Design review: a minibinder against 5-formyltetrahydrofolate cyclo-ligase

The binder covers a surface of short helices and loops on 5-formyltetrahydrofolate cyclo-ligase from Piscirickettsiaceae, where polar side chains mix with exposed aromatic rings. It is a 64-residue minibinder with two helices joined by a loop. All structures here are computed, as is every gain, loss or tie in binding; nothing is measured.

Target sequence: MNLRNTCRERRNQLSPEQQFHHARQASHLLLRSNWLQRPKRIAVYFSQDGELNTDSLIDALWQRNHQVFLPVLKTLRGRHMAFAEYTPESVLAPNRFGILEPQIQNQYHLTGQQLDLVLMPLTCFDLQGHRTGMGGGFYDRTFQFKRWQTHRHNRPKLIGWAHECQKVEHIQPEPWDIPLEGLVTEKNLYTF

Starting binder sequence: STEEEIIRASALLQEIMQGMIRVARERGGRGLEEDEEFVFLTEEAVLVIQQLLVLFEKLRKEQA

Predicted starting complex, target first:
């Protein structure tokens, strides 16, 4: 049985009311966490395909003077991302994959190493900090520096953002997978 | 402050360059343009250098 399909199906069975409630509850847990006790540079993404919604979280982050960032794709050979600040005044345009990016010049982009916290999209997660992603490996490649011994516990914190129903007992990681350091659902804040 | 940002970006650039040296040493200086880790590090370095140029200009304007 395909583990990704199982988690996607569980997630897709949530009603719009449940999805709204989950986003509010998870946002509450994240905003009260030890990770966000003062203004931070936080990478998010726009949710799709039944993913835990980020819209209301983004508004709350702005209200608390956090800087919010969205991934932007670099055009060089690597499949890694830089990060552009997203503000209410941002102009958004789709990249070549149809994903909206803030339109600012490259010199204003940050690397992943310059962020404090990153929300990581996923389809399934386990309590060992493993996740199944959407494919392509962009987050794993962007944050591969976390494998360096001296950066294991340094910022950014890599935090999963998911519905509780996306939890599974075990995920076998690939050697290149970058594990989560925590995860927030509508019910729990996990640390790994 | 702008000075603190310059210090942080400079320290990051140093770490990136150390990584580039490590990869270059491991490969004997060959095929670096094809090495995914080396290419990743060069992309990071270019971005940080561009940031430093903007920060230096900002600092100059703050001191004018």
């Amino acid at each position: 049985m395909n583990l990704r399909n199982t988690c996607r199906e569980r997630r897709n069975q949530l009603s719009p009311e449940q999805q709204f409630h989950h986003a509010r509850q998870a946002s509450h847990l994240l905003l009260r966490s030890n990770w966000l006790q003062r203004p931070k540079r936080i990478a998010v993404y726009f949710s799709q395909d039944g993913e835990l919604n980020t819209d209301s979280l983004i508004d709350a982050l702005w209200q608390r003077n956090h800087q919010v960032f969205l991934p932007v794709l670099k055009t060089l050979r690597g499949r890694h991302m830089a990060f552009a600040e997203y503000t209410p005044e941002s102009v958004l345009a789709p990249n070549r994959f149809g994903i909206l990016e803030p339109q600012i010049q490259n010199q204003y982009h940050l690397t992943g190493q310059q962020l404090d916290l990153v929300l990581m999209p996923l389809t399934c997660f386990d309590l060992q900090g493993h996740r199944t992603g959407m494919g392509g490996g962009f987050y794993d490649r962007t944050f591969q520096f976390k494998r360096w011994q001296t950066h294991r516990h340094n910022r950014p914190k890599l935090i999963g953002w998911a519905h509780e129903c996306q939890k599974v007992e075990h995920i076998q990681p690939e050697p290149w997978d970058i594990p989560l350091e925590g995860l927030v659902t509508e019910k729990n804040l996990y640390t790994f | 402050s702008t000075e603190e940002e310059i210090i942080r970006a400079s320290a990051l650039l140093q770490e990136i360059m150390q990584g580039m040296i490590r990869v270059a040493r491991e490969r004997g200086g060959r095929g670096l343009e094809e090495d995914e880790e080396f290419v990743f590090l060069t992309e990071e370095a270019v971005l940080v250098i561009q940031q430093l140029l903007v920060l230096f200009e900002k600092l100059r304007k703050e001191q004018a």

At the outset, the binder's second helix runs along the target's Gln107 to Gln114 stretch and reaches target His80 and Trp148. From the first helix, Leu12 rests on target Gln113 and Gln114. Each design mutates the parent, meaning the best binder so far, and is compared with it.

Design 1. For Phe40Asn + Glu44Asp + Val54Tyr, the predicted call is enhanced binding. All three sit in the second helix. Phe40 lies against target His80, Thr142, Gln144 and Phe145, whereas the smaller Asn keeps only His80. Asp44 stays on target Thr111 but hydrogen-bonds to His80 in place of Gln113. Tyr54 covers target Gln107 and Tyr108 as Val did, with a broader face. Elsewhere, binder Arg22 meets target Trp148 as binder Leu41 leaves it. Short polar side chains may suit the His80 area, but no single mutation can take the credit. This design becomes the parent.

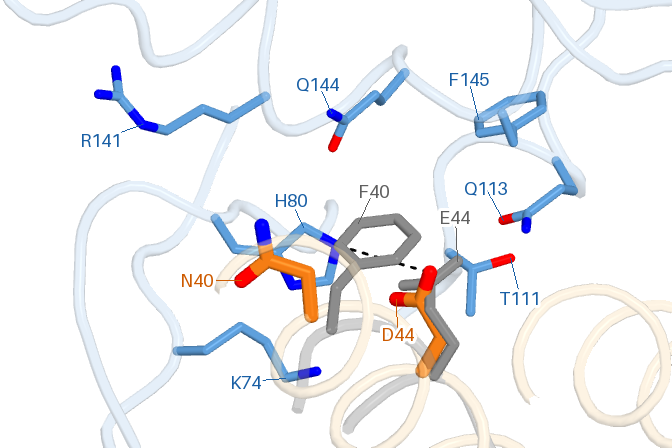
Phe40Asn and Glu44Asp near target His80, Thr111 and Gln144, with old side chains gray, new ones orange and target residues blue. These views use one predicted model apiece and draw its polar contacts as dashes; a bond that most other predictions lack is treated as absent in the text.

Design 2. The verdict on Leu12Asp + Ile49Arg + Gln50Glu is essentially unchanged binding in the prediction. Asp12 gives up leucine's contact with target Gln113 but stays against Gln114 and hydrogen-bonds to it. Position 49 has no lasting target contact before or after, and Glu50 only grazes target Asn106 and Gln107, as Gln did. Binder Ile16 and Val23 gain packing, while binder Arg8 comes near the like-charged target Arg41. Gains and costs may cancel, and the parent stays.

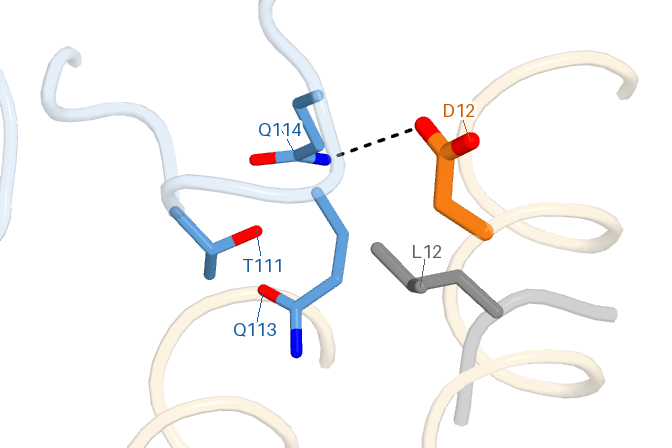
Leu12Asp beside target Thr111, Gln113 and Gln114.

Design 3. The predicted effect of Gln51Leu on binding is strongly negative. In the parent, this second-helix glutamine hydrogen-bonds to the backbone of target His109 and to Gln114. With leucine, the binder has no reliable docked position. Leucine is similar in size but cannot donate or accept a hydrogen bond, so the amide probably anchors the helix here. The mutation is dropped.

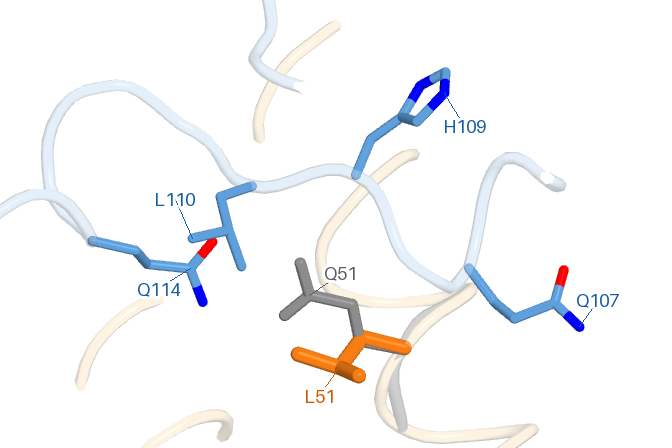
Gln51Leu, overlaid on the parent's pose, near target His109, Leu110 and Gln114.

Design 4. With Glu43Gln engineered in, the target is expected to find the binder about as tight a partner as before. Glu43, in the second helix, hydrogen-bonds to target His80, while Gln merely brushes Lys74, Thr75 and His80. Neither the charge nor that bond appears essential. The parent keeps Glu43.

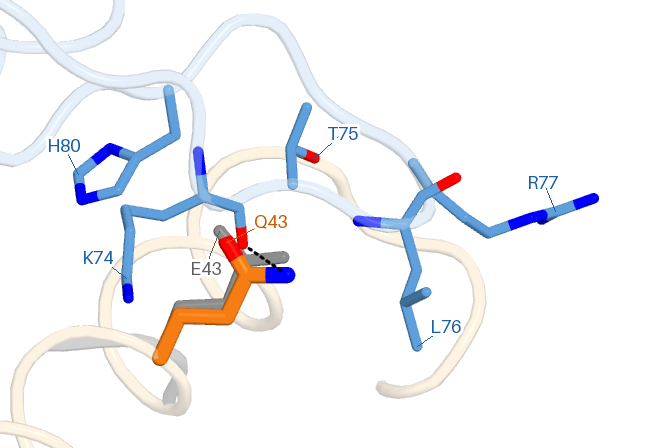
Glu43Gln beside target Lys74, Thr75 and His80.

Design 5. For Glu26Ala + Glu37Ile + Phe38Tyr, the predicted call is sharply reduced binding. Of these, only Glu37 has a steady contact in the parent, lying against target Gln144. The variant cannot be placed on the target with confidence. Isoleucine may suit that polar neighbour poorly, or the mutations at 26 and 38 may disturb the binder's own helices. The causes cannot be separated, and none of the mutations is kept.

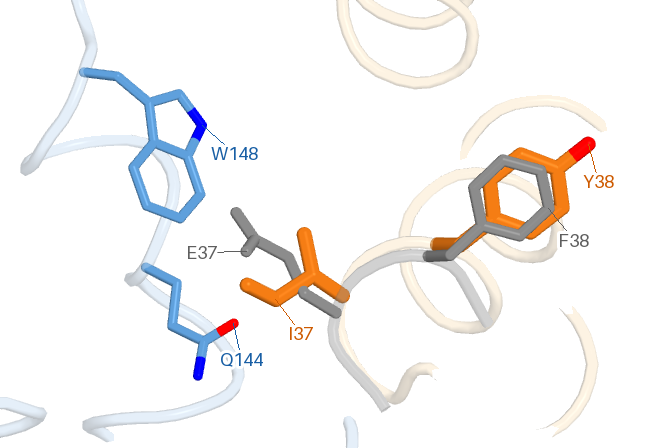
Glu37Ile and Phe38Tyr with target Gln144 and Trp148.

Design 6. The computed verdict on Glu43Tyr is reduced binding. The tyrosine rests on target Thr75 and loses glutamate's hydrogen bond to His80. Gln43 loses the same bond without penalty, so the likelier problem is a bulky ring against this target loop. Glu43 stays.

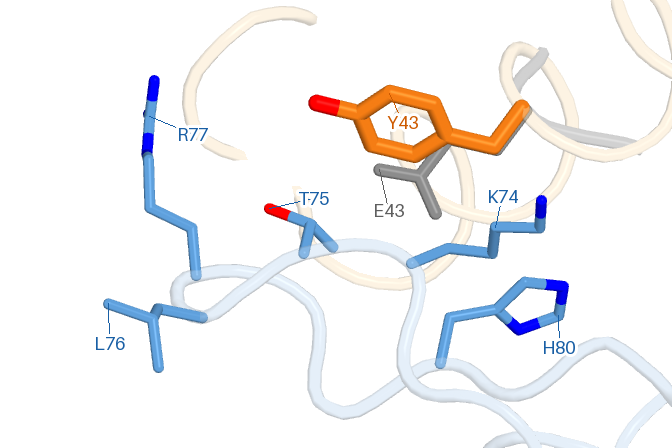
Glu43Tyr near target Thr75, Arg77 and His80.

Design 7. The modelled effect of Leu12Lys + Asp44Glu + Val48Thr is strongly negative, and no dependable complex emerges. Lys12 puts a positive charge where leucine meets target Gln113 and Gln114. Glu44 lengthens the side chain that bonds to target His80, and Thr48 adds a hydroxyl where valine skims target Thr111. The starting binder docks with Glu44, so that residue is not prohibitive in every setting, but the cause remains open. The parent stands.

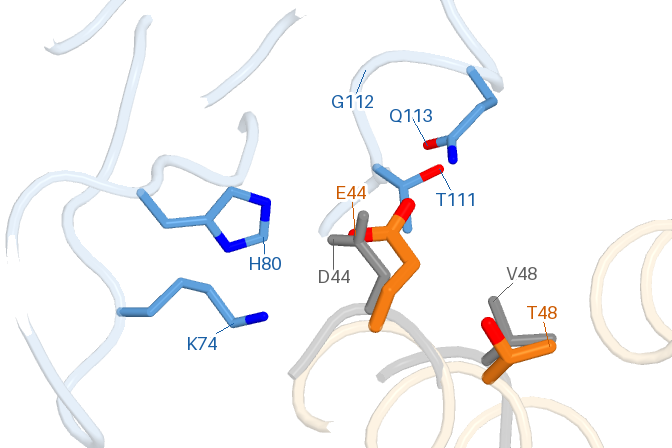
Asp44Glu and Val48Thr, overlaid on the parent's pose, near target His80, Thr111 and Gln113.

Design 8. Given Leu12Asp + Arg30Asp + Gln50Glu, the binder is predicted to be a tighter partner. Asp12 again hydrogen-bonds to target Gln114 and now also forms a salt bridge with Arg155. Loop position 30 stays clear of the target, and Glu50 remains marginal. Binder Glu26 pairs with target Arg147, although binder Arg27 also approaches that positive charge. This design differs from design 2 only in having Asp30 and retaining Ile49. A more negative binder may suit the target's arginines, but those two differences are not tested apart. All three mutations carry forward.

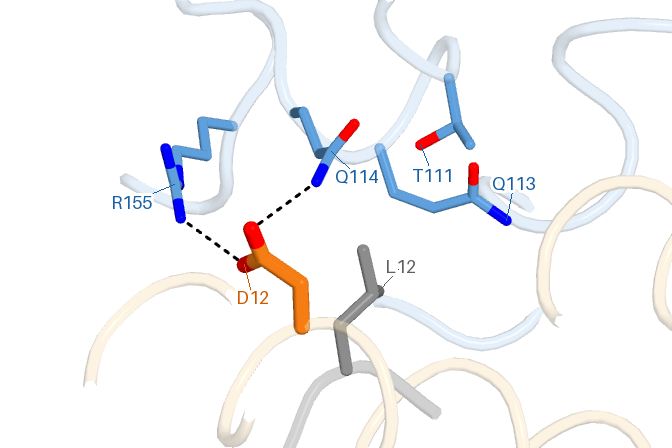
Leu12Asp with target Gln113, Gln114 and Arg155.

Design 9. For Glu37Arg + Leu47Phe + Gln51Met, the predicted call is much weaker binding. In the parent, Glu37 forms a salt bridge with target Arg147, and Leu47 nestles against target Asn106, His109, Leu110 and Thr111. The variant, which has no trustworthy pose, reverses the charge at 37, enlarges 47 and removes the amide at 51. Design 3 suggests the last could be enough, so the other two cannot be judged. The parent is retained.

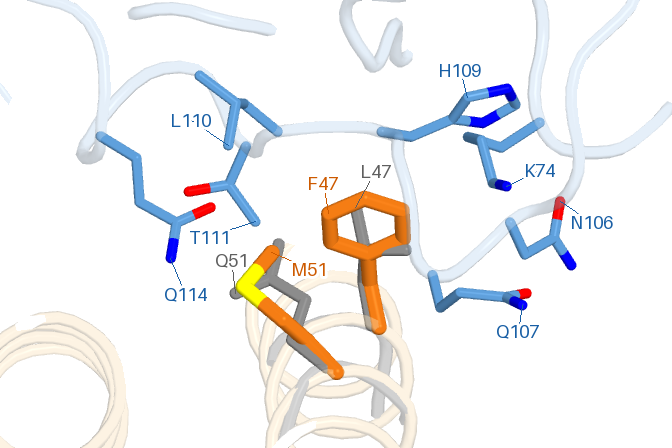
Leu47Phe and Gln51Met, overlaid on the parent's pose, near target His109, Leu110 and Gln114.

Design 10. The predicted verdict on Ile16Ala + Glu37Met + Leu47Lys is greatly reduced binding, with the docking left uncertain. Ala16 shortens a first-helix side chain that lies on target Gln113. Met37 cannot pair with target Arg147, and Lys47 brings a charge to leucine's seat against target Leu110 and Thr111. Any of these could contribute, and all are discarded.

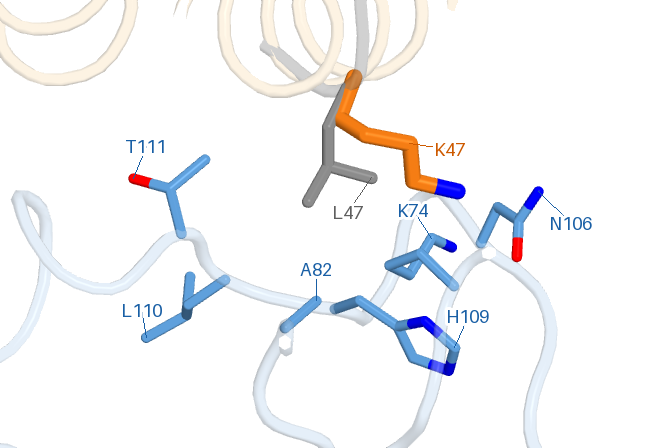
Leu47Lys, overlaid on the parent's pose, near target Lys74, Leu110 and Thr111.

Design 11. The computed effect of Phe56Arg on binding is positive. This position, late in the second helix, makes no sustained target contact with either side chain. Binder Glu36 gains packing against target Arg141, but the contacts do not explain the result well. Arginine may simply suit the binder's own surface better. This design is the new parent.

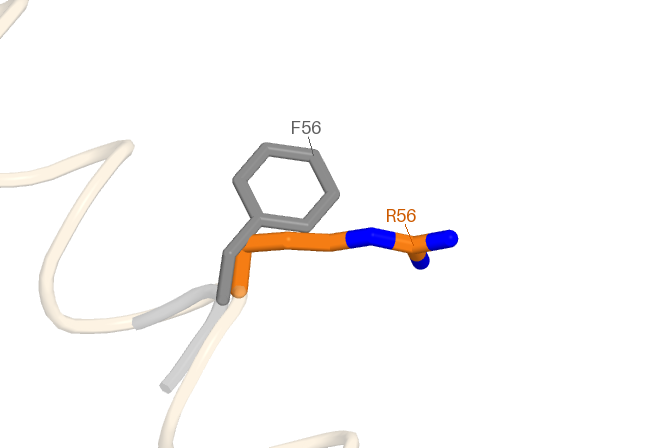
Phe56Arg, with no target residue close enough to be drawn.

Design 12. With Gly19Ile, the target is expected to find a largely unchanged partner. Glycine offers no contact, whereas isoleucine reaches from the first helix to target Phe145 and Trp148. Binder Arg22 also gains a hydrogen bond to the Trp148 backbone, but binder Glu36 loses its contacts with target Arg79 and Arg141. The new hydrophobic packing may only offset those losses. Gly19 stays.

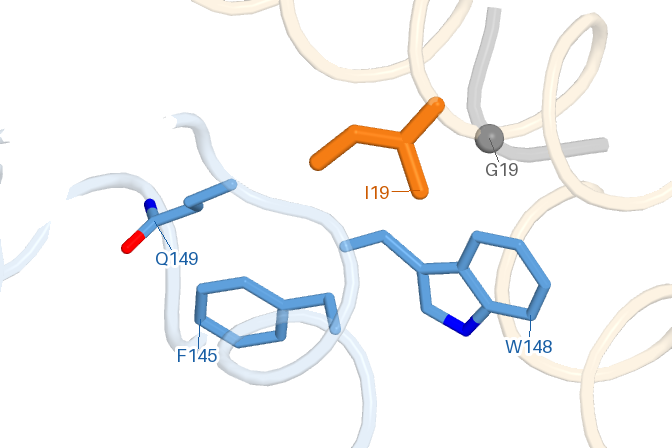
Gly19Ile against target Phe145 and Trp148.

Design 13. For Gly31Asp, the predicted call is far weaker binding. Neither residue at this loop position engages the target. Binder Glu43 loses its hydrogen bond to target His80, which design 4 suggests is too little to explain the drop. Glycine may permit a turn between the helices that aspartate strains. The parent keeps it.

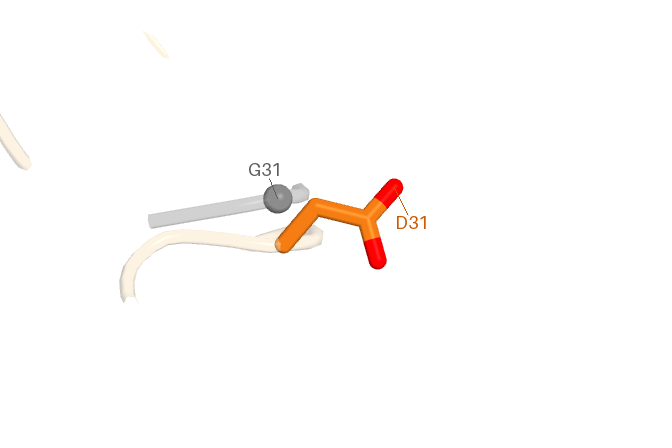
Gly31Asp, with no target residue within drawing range.

Design 14. The modelled verdict on Gln63Leu is severely reduced binding. The position lies at the end of the second helix, off the interface before and after. The salt bridge from binder Glu36 to target Arg79 disappears, but design 12 loses it too and holds level. The contacts leave this result unexplained, and Gln63 is retained.

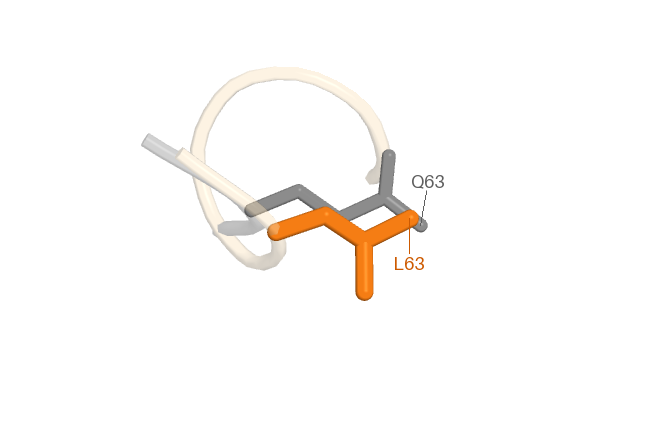
Gln63Leu, with no target residue near enough to show.

Design 15. The predicted effect of Asp12Tyr + Asn40Phe + Glu50Gln is strongly negative. Tyr12 lies on target Gln113 and Gln114 without aspartate's hydrogen bond. Phe40 adds target Arg141 to its His80 contact, and Gln50 barely reaches target Asn106. Binder Glu36 and Glu37 lose their salt bridges to target Arg79 and Arg147, respectively. Aromatic packing seems a poor exchange for these polar contacts, though no mutation is isolated. The parent stands.

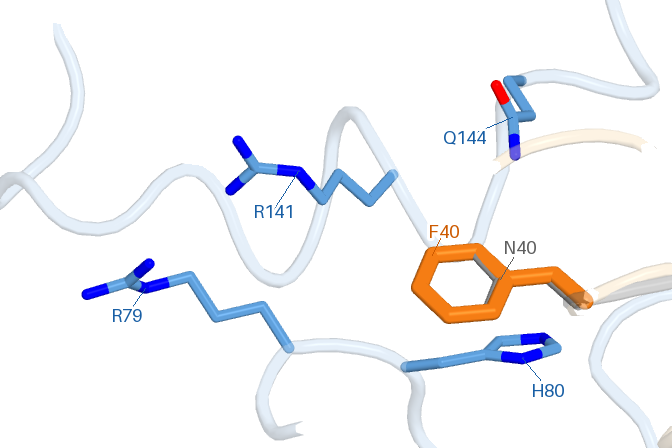
Asn40Phe among target Arg79, His80, Arg141 and Gln144.

Design 16. With Ile16Gln + Arg22Trp + Val48Asn, the binder is predicted to be a far looser partner. In the parent, Ile16 rests on target Gln113, Arg22 lies against Trp148, and Val48 skims Thr111 and Gln114. The variant finds no convincing position on the target. Making 16 and 48 polar could weaken the binder's hydrophobic packing, or Trp22 could crowd the target's tryptophan. None is adopted.

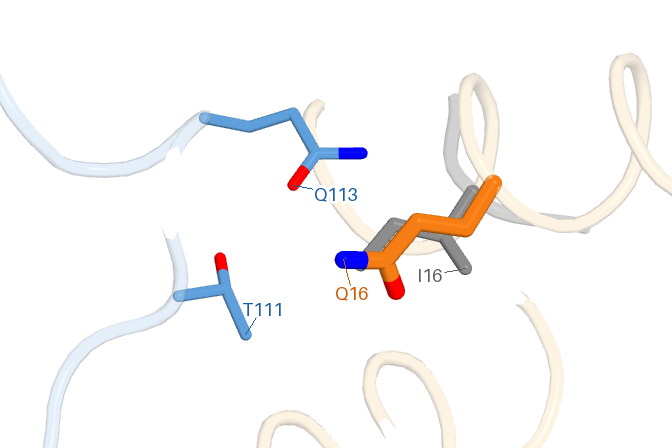
Ile16Gln beside target Thr111 and Gln113.

The best binder is design 11, carrying Leu12Asp + Arg30Asp + Phe40Asn + Glu44Asp + Gln50Glu + Val54Tyr + Phe56Arg. It is predicted to bind far better than the starting binder, with a confidently modelled interface.

Final binder sequence: STEEEIIRASADLQEIMQGMIRVARERGGDGLEEDEEFVNLTEDAVLVIEQLLYLREKLRKEQA

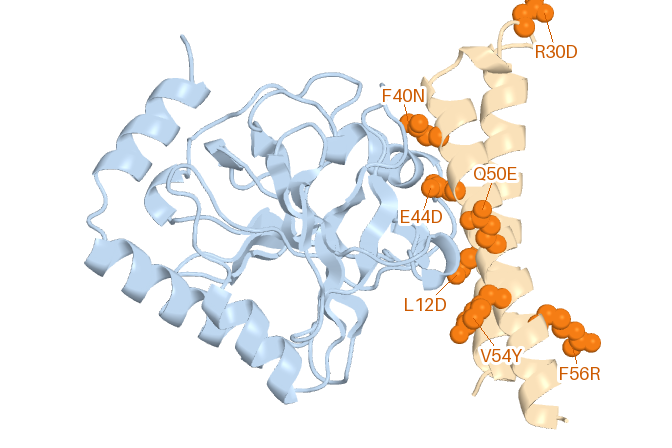
The whole final complex, with the target pale blue, the binder pale orange and side chains that differ from the start as orange spheres.

The predictions favor a second helix fitted to the target's Asn106 to Gln114 stretch. The clearest requirement is binder Gln51, whose amide bonds to the target's His109 backbone and Gln114. Around it, the best design has aliphatic Leu47 against target Leu110 and Thr111, aromatic Tyr54 against Gln107 and Tyr108, and short polar Asn40 and Asp44 at His80. Its first helix puts Asp12 at target Gln114, Ile16 on Gln113 and Arg22 on Trp148, while acidic Glu36 and Glu37 meet the target's arginines at 79, 141 and 147. Support for these residues other than Gln51 comes from contacts and combined mutations, so it is less certain.

The predictions accept Glu or Gln at binder position 43, and show no net gain from isoleucine at 19. They argue against a hydrophobic residue at 51, tyrosine at 43 and, more tentatively, losing the acid at 37. Away from the interface, they favor Arg56 and keeping Gly31 and Gln63, so a position without target contacts should not be assumed free to change.